# Minibinder mutations against a KTSC domain-containing protein

The target is a KTSC domain-containing protein from the Rhizobium/Agrobacterium group.

Target sequence: MVASDAGENRRLELKPLKSTLIEAIAYDRDSRRLTVYFMDGHVGQFLHVPEGVVLGLELAASPGSFYVSEIRDKYERA

Starting binder: ELRIRLLKESDDLLYFRLRVELPDDDDDKTFNVVFYYDEDDGTYRAIYNDGVTEISEDVFDKLTDTLRKIPNGDTEFDDEQVEVITEILNLIIQ

Predicted complex (target, then binder):
């Protein structure tokens, strides 16, 4: 039950990325939770992600590589 | 020629866009640099060229002080501001 509009208590803006690994992301600044929608249909949620890291991912020349090196193993998964 | 524009600022985050013009090349190169404070581990960090580097509080404070001189929406920094930012970027790249 994951959608671009979560529909429960709040709505998060879905931001598409140009990547062979990541389709899109959604970030909740208040809870500092990053949701990653992978190209294969998986969905991952990461806790305590600084806003700067999310911006870095959005700006990366290779978002997939950035995710692997700076996010996947660094932040606790929900 | 190097032009630097501040695109986003908050208490814990600075986002710059750098545009580099080469004398013999018509192509401009655009780079994005993000500086931020990670409250969870108490470190200051820079994101440049898809890499993350830890920086000192002193470097972050210099950037914040320099940026206080910039009006909202300004598209260029003056020569003094460019010198400070360039010096800090050189430290990060090194």
């Amino acid at each position: 039950m994951v959608a671009s509009d979560a529909g429960e208590n709040r709505r998060l803006e879905l931001k598409p990325l140009k990547s062979t690994l990541i389709e899109a992301i959604a970030y909740d600044r208040d809870s500092r939770r990053l949701t990653v929608y992978f190209m294969d249909g998986h969905v991952g949620q990461f806790l305590h992600v600084p806003e700067g890291v999310v911006l870095g991912l959005e700006l990366a020349a290779s978002p997939g590589s950035f995710y692997v090196s700076e996010i996947r193993d660094k932040y606790e998964r929900a | 020629e190097l032009r630097i524009r501040l695109l986003k600022e908050s208490d814990d985050l600075l986002y710059f866009r750098l545009r580099v013009e080469l004398p013999d090349d018509d192509d401009d190169k655009t780079f994005n640099v993000v500086f931020y404070y990670d409250e969870d581990d108490g470190t200051y960090r820079a994101i440049y060229n898809d890499g993350v580097t830890e920086i000192s509080e002193d470097v972050f404070d210099k950037l914040t002080d320099t940026l206080r001189k910039i009006p909202n929406g300004d598209t260029e920094f003056d020569d003094e501001q460019v010198e400070v930012i360039t010096e800090i970027l050189n430290l990060i790249i090194q």

All structures and binding effects here are computed estimates that would need experimental confirmation.

## N to E at position 32 and D to E at position 50

Keep, cut or indifferent: what is the call on these two mutations?

Prediction: Cut; binding worsens sharply. In the starting binder, N32 rests against target L59, while D50 lies against target A60 and A61 and hydrogen-bonds to the backbone of A61 and S62. The mutant cannot be placed reliably on the target. Charge beside a leucine or overreach at the loop could be responsible, but the two are not separated.

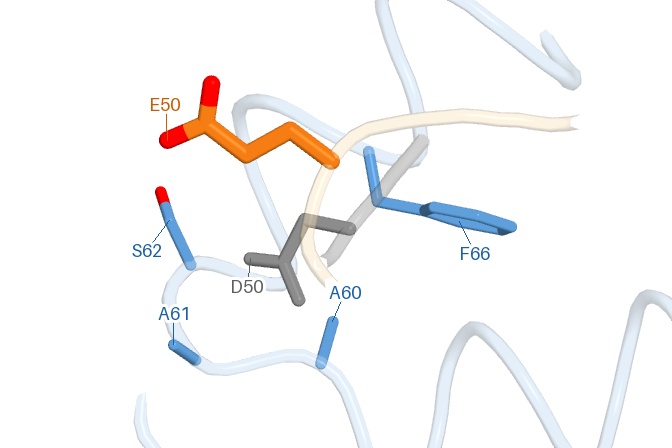
D to E at position 50, laid onto the earlier design's pose near target A60, A61, S62 and F66, with the old side chain gray, the new one orange and target residues blue. These views use one predicted model apiece and draw its polar contacts as dashes; the text follows the consensus of the predictions, so the two can differ.

## V to I at position 52

Is this mutation expected to increase affinity for the target?

Prediction: Yes, an increase is expected, and this mutant becomes the running best. On strand 5, both side chains meet target F66 and E70, and the larger isoleucine probably fills the space better. Binder I47 loses touch with F66, while binder R45 no longer sits near the like-charged target K74.

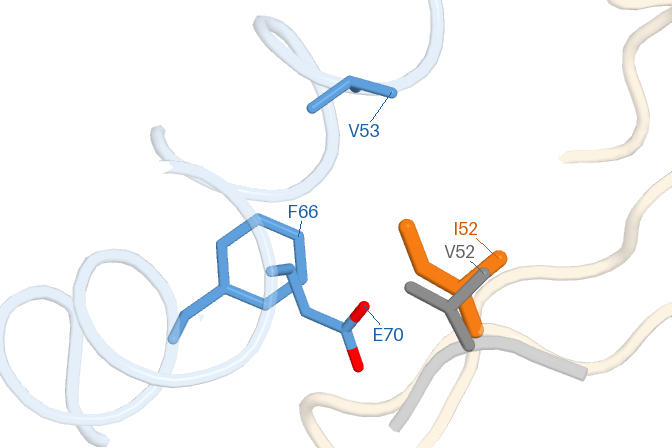
V to I at position 52, with target V53, F66 and E70.

## Y to A at position 36

If the binder carried this mutation, would its predicted binding get stronger?

Prediction: No, it would weaken greatly. Y36, on binder strand 3, covers target P50, G52 and V53. With alanine, no dependable binding arrangement emerges, suggesting that this mostly nonpolar patch needs the ring's broad surface.

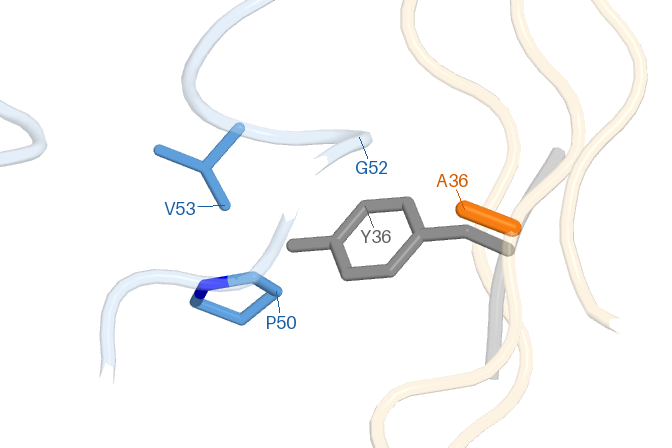
Y to A at position 36, with target P50, G52 and V53.

## D to E at position 40

What is the call on this mutation: keep, cut or indifferent?

Prediction: Cut; binding worsens. Binder D40, in a loop, forms a salt bridge with target R32. Glutamate keeps the charge but lies against target H48 instead, and binder D38 settles against target P50. The longer side chain may fit this loop poorly.

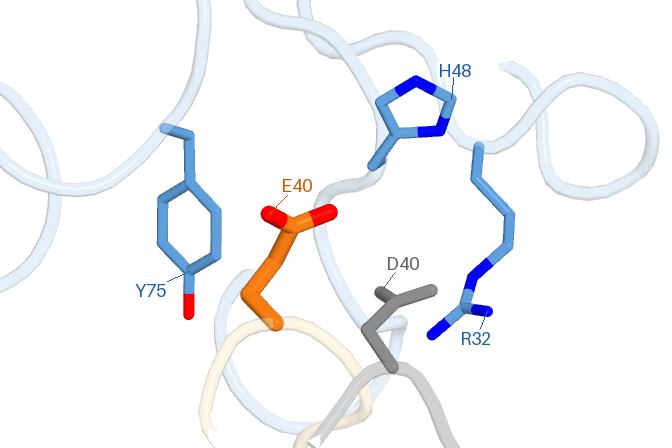
D to E at position 40, with target R32, H48 and Y75.

## L to M at position 13

Should this mutation raise the binder's expected affinity?

Prediction: No; a decrease is expected. On strand 2, binder L13 contacts target E51, and methionine also reaches G52 and L55. Binder I47 regains target F66, but binder R45 returns to the vicinity of target K74. That repulsion, or methionine's flexibility, may outweigh the wider contact.

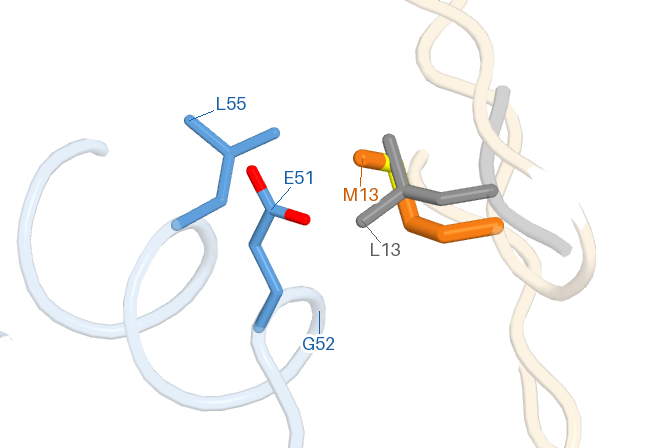
L to M at position 13, with target E51, G52 and L55.

## K to F at position 8 and E to D at position 39

Would these mutations strengthen predicted binding?

Prediction: No, it would be much weaker. Binder K8, on strand 1, pairs with target E51, though near the positive R29. Binder E39, in a loop, leans on target R32 and forms a salt bridge with it. The mutant's placement is uncertain. Phenylalanine cannot pair with E51 and aspartate may fall short of R32, so either could be responsible.

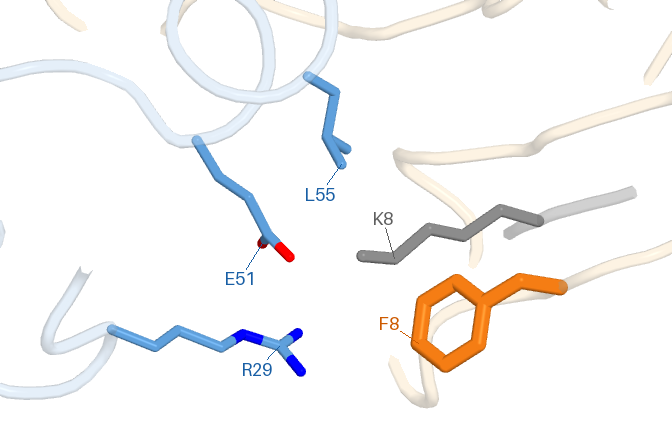
K to F at position 8, with target R29, E51 and L55.

## D to N at position 38 and I to Q at position 47

Keep this pair, cut it, or stay indifferent?

Prediction: Cut; binding worsens greatly. Binder D38 only grazes target P50, while I47, on strand 4, sits against target G56. The mutant has no trustworthy docked position. Polar glutamine may suit the exposed helix surface at glycine poorly, though the lost charge at position 38 could also matter.

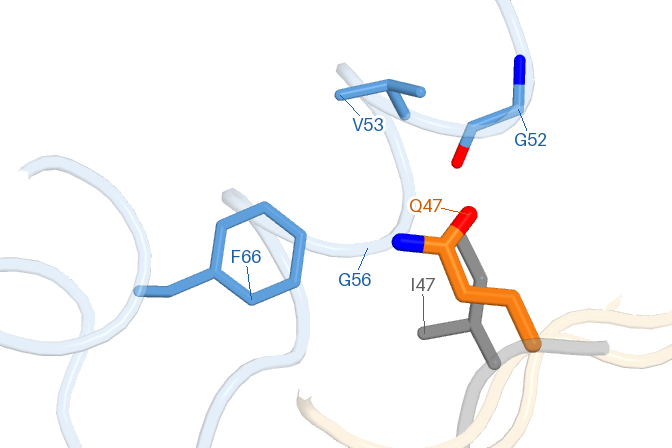
I to Q at position 47, with target G52, V53, G56 and F66.

## D to S at position 40

Is higher affinity expected from this mutation?

Prediction: No; little change is expected, and the running best stands. Serine gives up the salt bridge to target R32 and touches target Y75. Binder D12 now pairs with R32, perhaps compensating. Since serine is tolerated and glutamate is not, size may matter more than charge here.

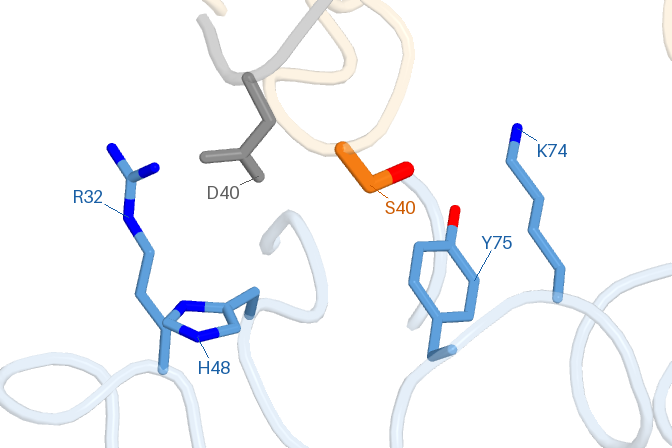
D to S at position 40, with target R32, H48, K74 and Y75.

## K to Y at position 8 and L to V at position 13

If the binder carried both mutations, would modelled binding get stronger?

Prediction: Yes, it would, and both join the running best. Y8 replaces lysine's salt bridge to target E51 with a hydrogen bond and close contact, and removes a positive charge near target R29. V13 keeps E51 and adds target G52. Binder S10 also gains a hydrogen bond to E51, and binder I52 a backbone hydrogen bond to target E70. Neither mutation can be credited alone.

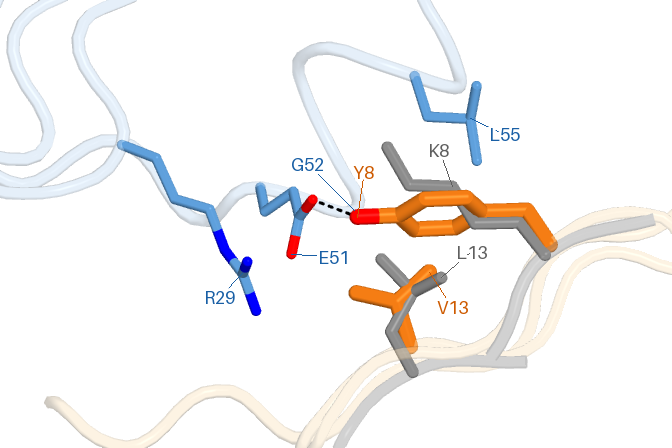
K to Y at position 8 and L to V at position 13, with target R29, E51, G52 and L55.

## E to K at position 39

Is this mutation one to keep, one to cut, or a matter of indifference?

Prediction: Cut; binding worsens. The salt bridge to target R32 disappears and lysine hardly reaches that arginine, as might be expected of like charges. Among other shifts, binder Y15 loses target L55 and binder I52 loses its hydrogen bond to target E70.

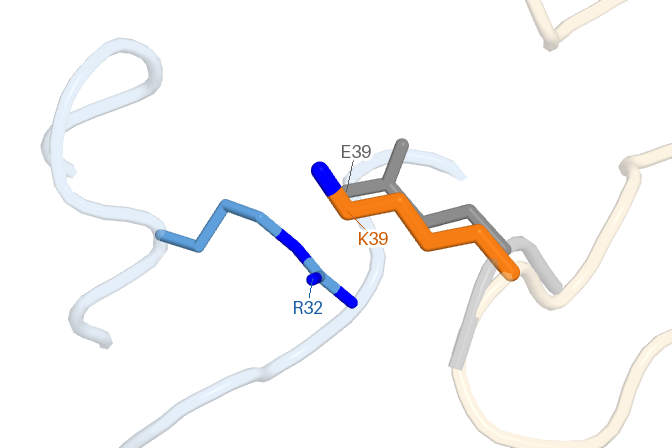
E to K at position 39, with target R32.

## D to N at position 50

Is this mutation expected to increase affinity?

Prediction: No; a large decrease is expected. Asparagine still hydrogen-bonds to the backbone of target A61 and S62, but rests against S62 rather than A60 and A61. A charged carboxylate is generally a stronger partner for backbone NH groups than a neutral amide, which may explain the loss.

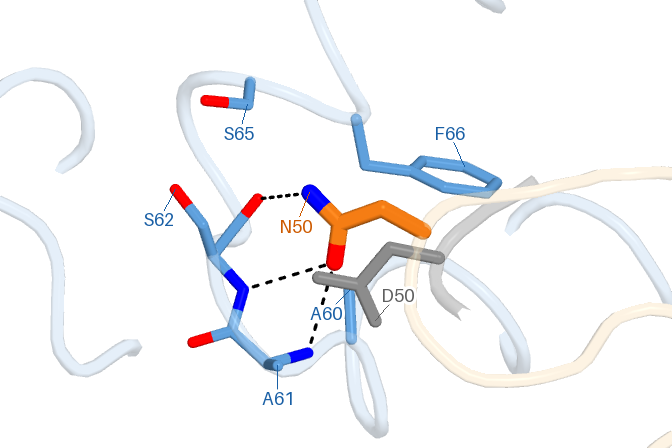
D to N at position 50, with target A60, A61, S62, S65 and F66.

## I to L at position 88

Would predicted binding get stronger with this mutation?

Prediction: Yes, it would, making this mutant the running best. Position 88, on binder helix 2, has no lasting target contact with either residue. The only new feature puts binder D12 near the like-charged target E51, so contacts do not explain the gain. Leucine's greater preference for helices might help the fold.

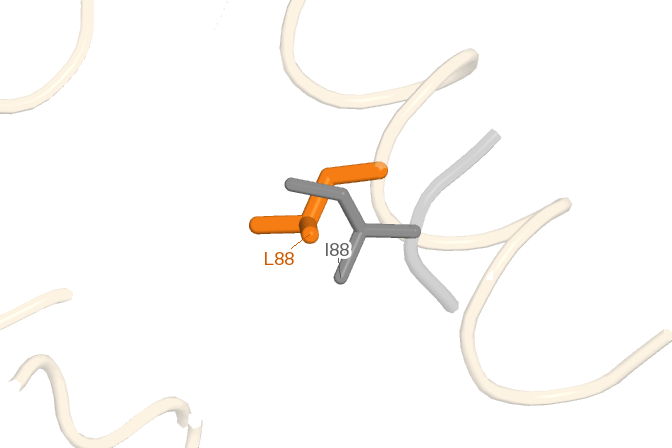
I to L at position 88, with no target residue close enough to be drawn.

## D to E at position 38

Keep, cut or indifferent for this mutation?

Prediction: Cut; binding worsens. At this strand 3 position, aspartate brushes target P50, and glutamate adds only faint contact with R32 and Y75. Binder E39 no longer lies snugly against R32, and binder Y8 loses a hydrogen bond it makes to target R29 in the running best. The extra length may disturb these interactions.

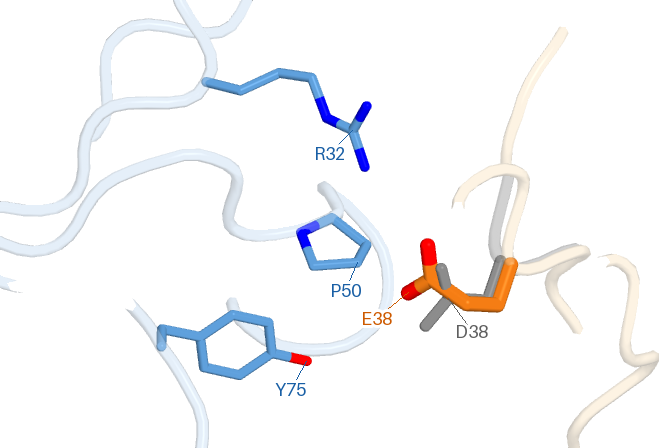
D to E at position 38, with target R32, P50 and Y75.

## Y to M at position 8

Should we expect this mutation to raise affinity?

Prediction: No; a decrease is expected. Binder Y8 lies against target E51 and hydrogen-bonds to both R29 and E51, whereas methionine contacts L55 instead. This charged patch appears to favor a side chain with a polar tip.

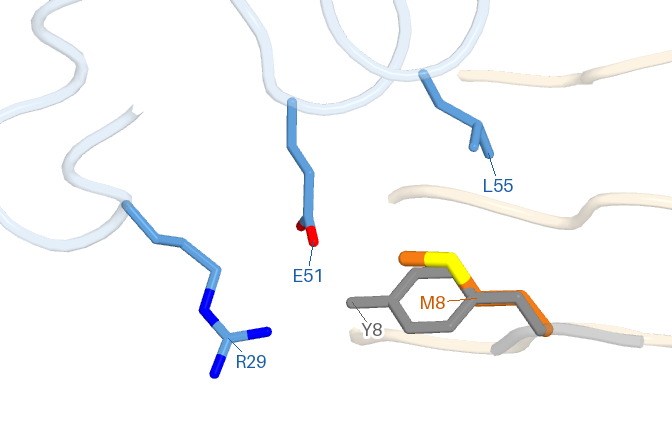
Y to M at position 8, with target R29, E51 and L55.

## F to L at position 31 and D to N at position 50

Would the binder be predicted to hold more tightly with this pair?

Prediction: No, binding would weaken instead. Neither residue at binder position 31, on strand 3, steadily contacts the target. N50 again keeps the backbone hydrogen bonds while shifting toward target S62, and binder Y8 loses its bond to target R29. The decline fits the earlier N50 mutant, but the effect of L31 alone is unknown.

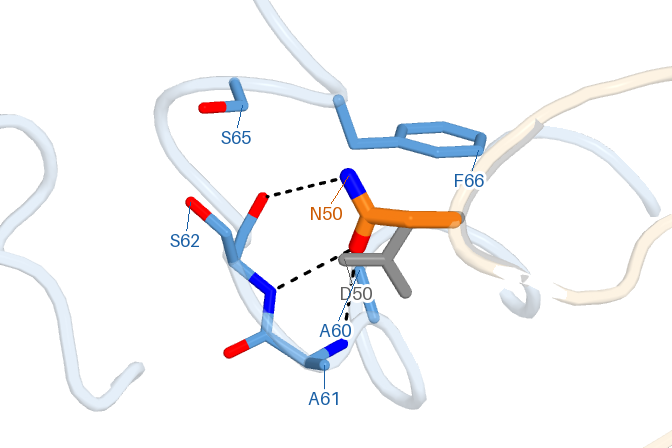
D to N at position 50, with target A60, A61, S62, S65 and F66.

## G to K at position 51

What is the call here: keep, cut or indifferent?

Prediction: Indifferent; binding is about flat, and the running best stands. On strand 5, glycine skims target F66 and E70. Lysine only brushes E70, forming no salt bridge despite the opposite charge, and binder Y8 loses its bond to target R29.

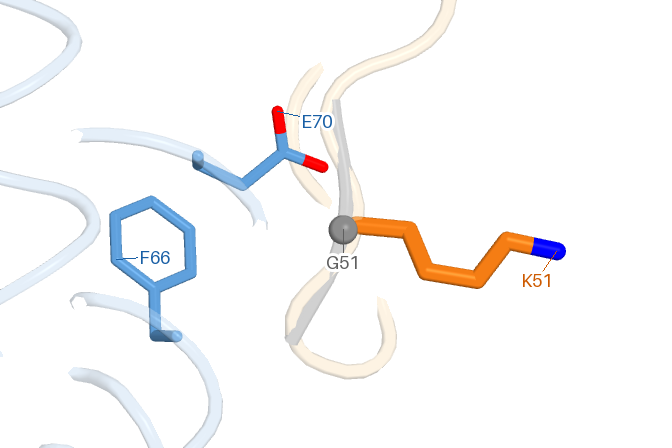
G to K at position 51, with target F66 and E70.

## The best design overall

Final binder: ELRIRLLYESDDVLYFRLRVELPDDDDDKTFNVVFYYDEDDGTYRAIYNDGITEISEDVFDKLTDTLRKIPNGDTEFDDEQVEVITELLNLIIQ

This design carries K to Y at position 8, L to V at position 13, V to I at position 52 and I to L at position 88. It is predicted to bind far better than the start, with a confidently modelled interface.

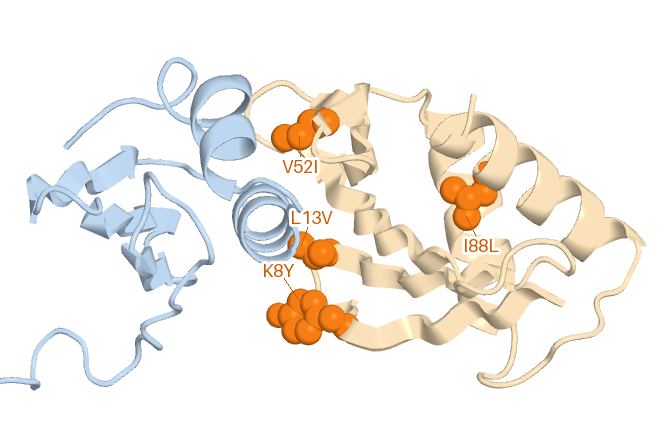
The final complex, with the target pale blue, the binder pale orange and side chains that differ from the start as orange spheres.

## What this target wants from a binder

The predictions favor a largely nonpolar sheet laid over the target's helices. Binder Y36 supplies a broad ring over target P50, G52 and V53, and isoleucines at positions 47 and 52 cover G56, V53 and F66. Binder Y15, V34 and N32 meet target L55 and L59, though none is mutated alone.

Around that center, they favor specific polar partners: aspartate at position 50 for the target's A61 and S62 backbone, glutamate at 39 for target R32, and tyrosine at 8, paired with compact valine at 13, for the region of target R29 and E51. Away from the interface, leucine is preferred at 88, while serine at 40 and lysine at 51 are tolerated.

The predictions argue against alanine at binder position 36, asparagine at 50, lysine at 39, methionine at 8 or 13, and lengthening the aspartates at 38 or 40.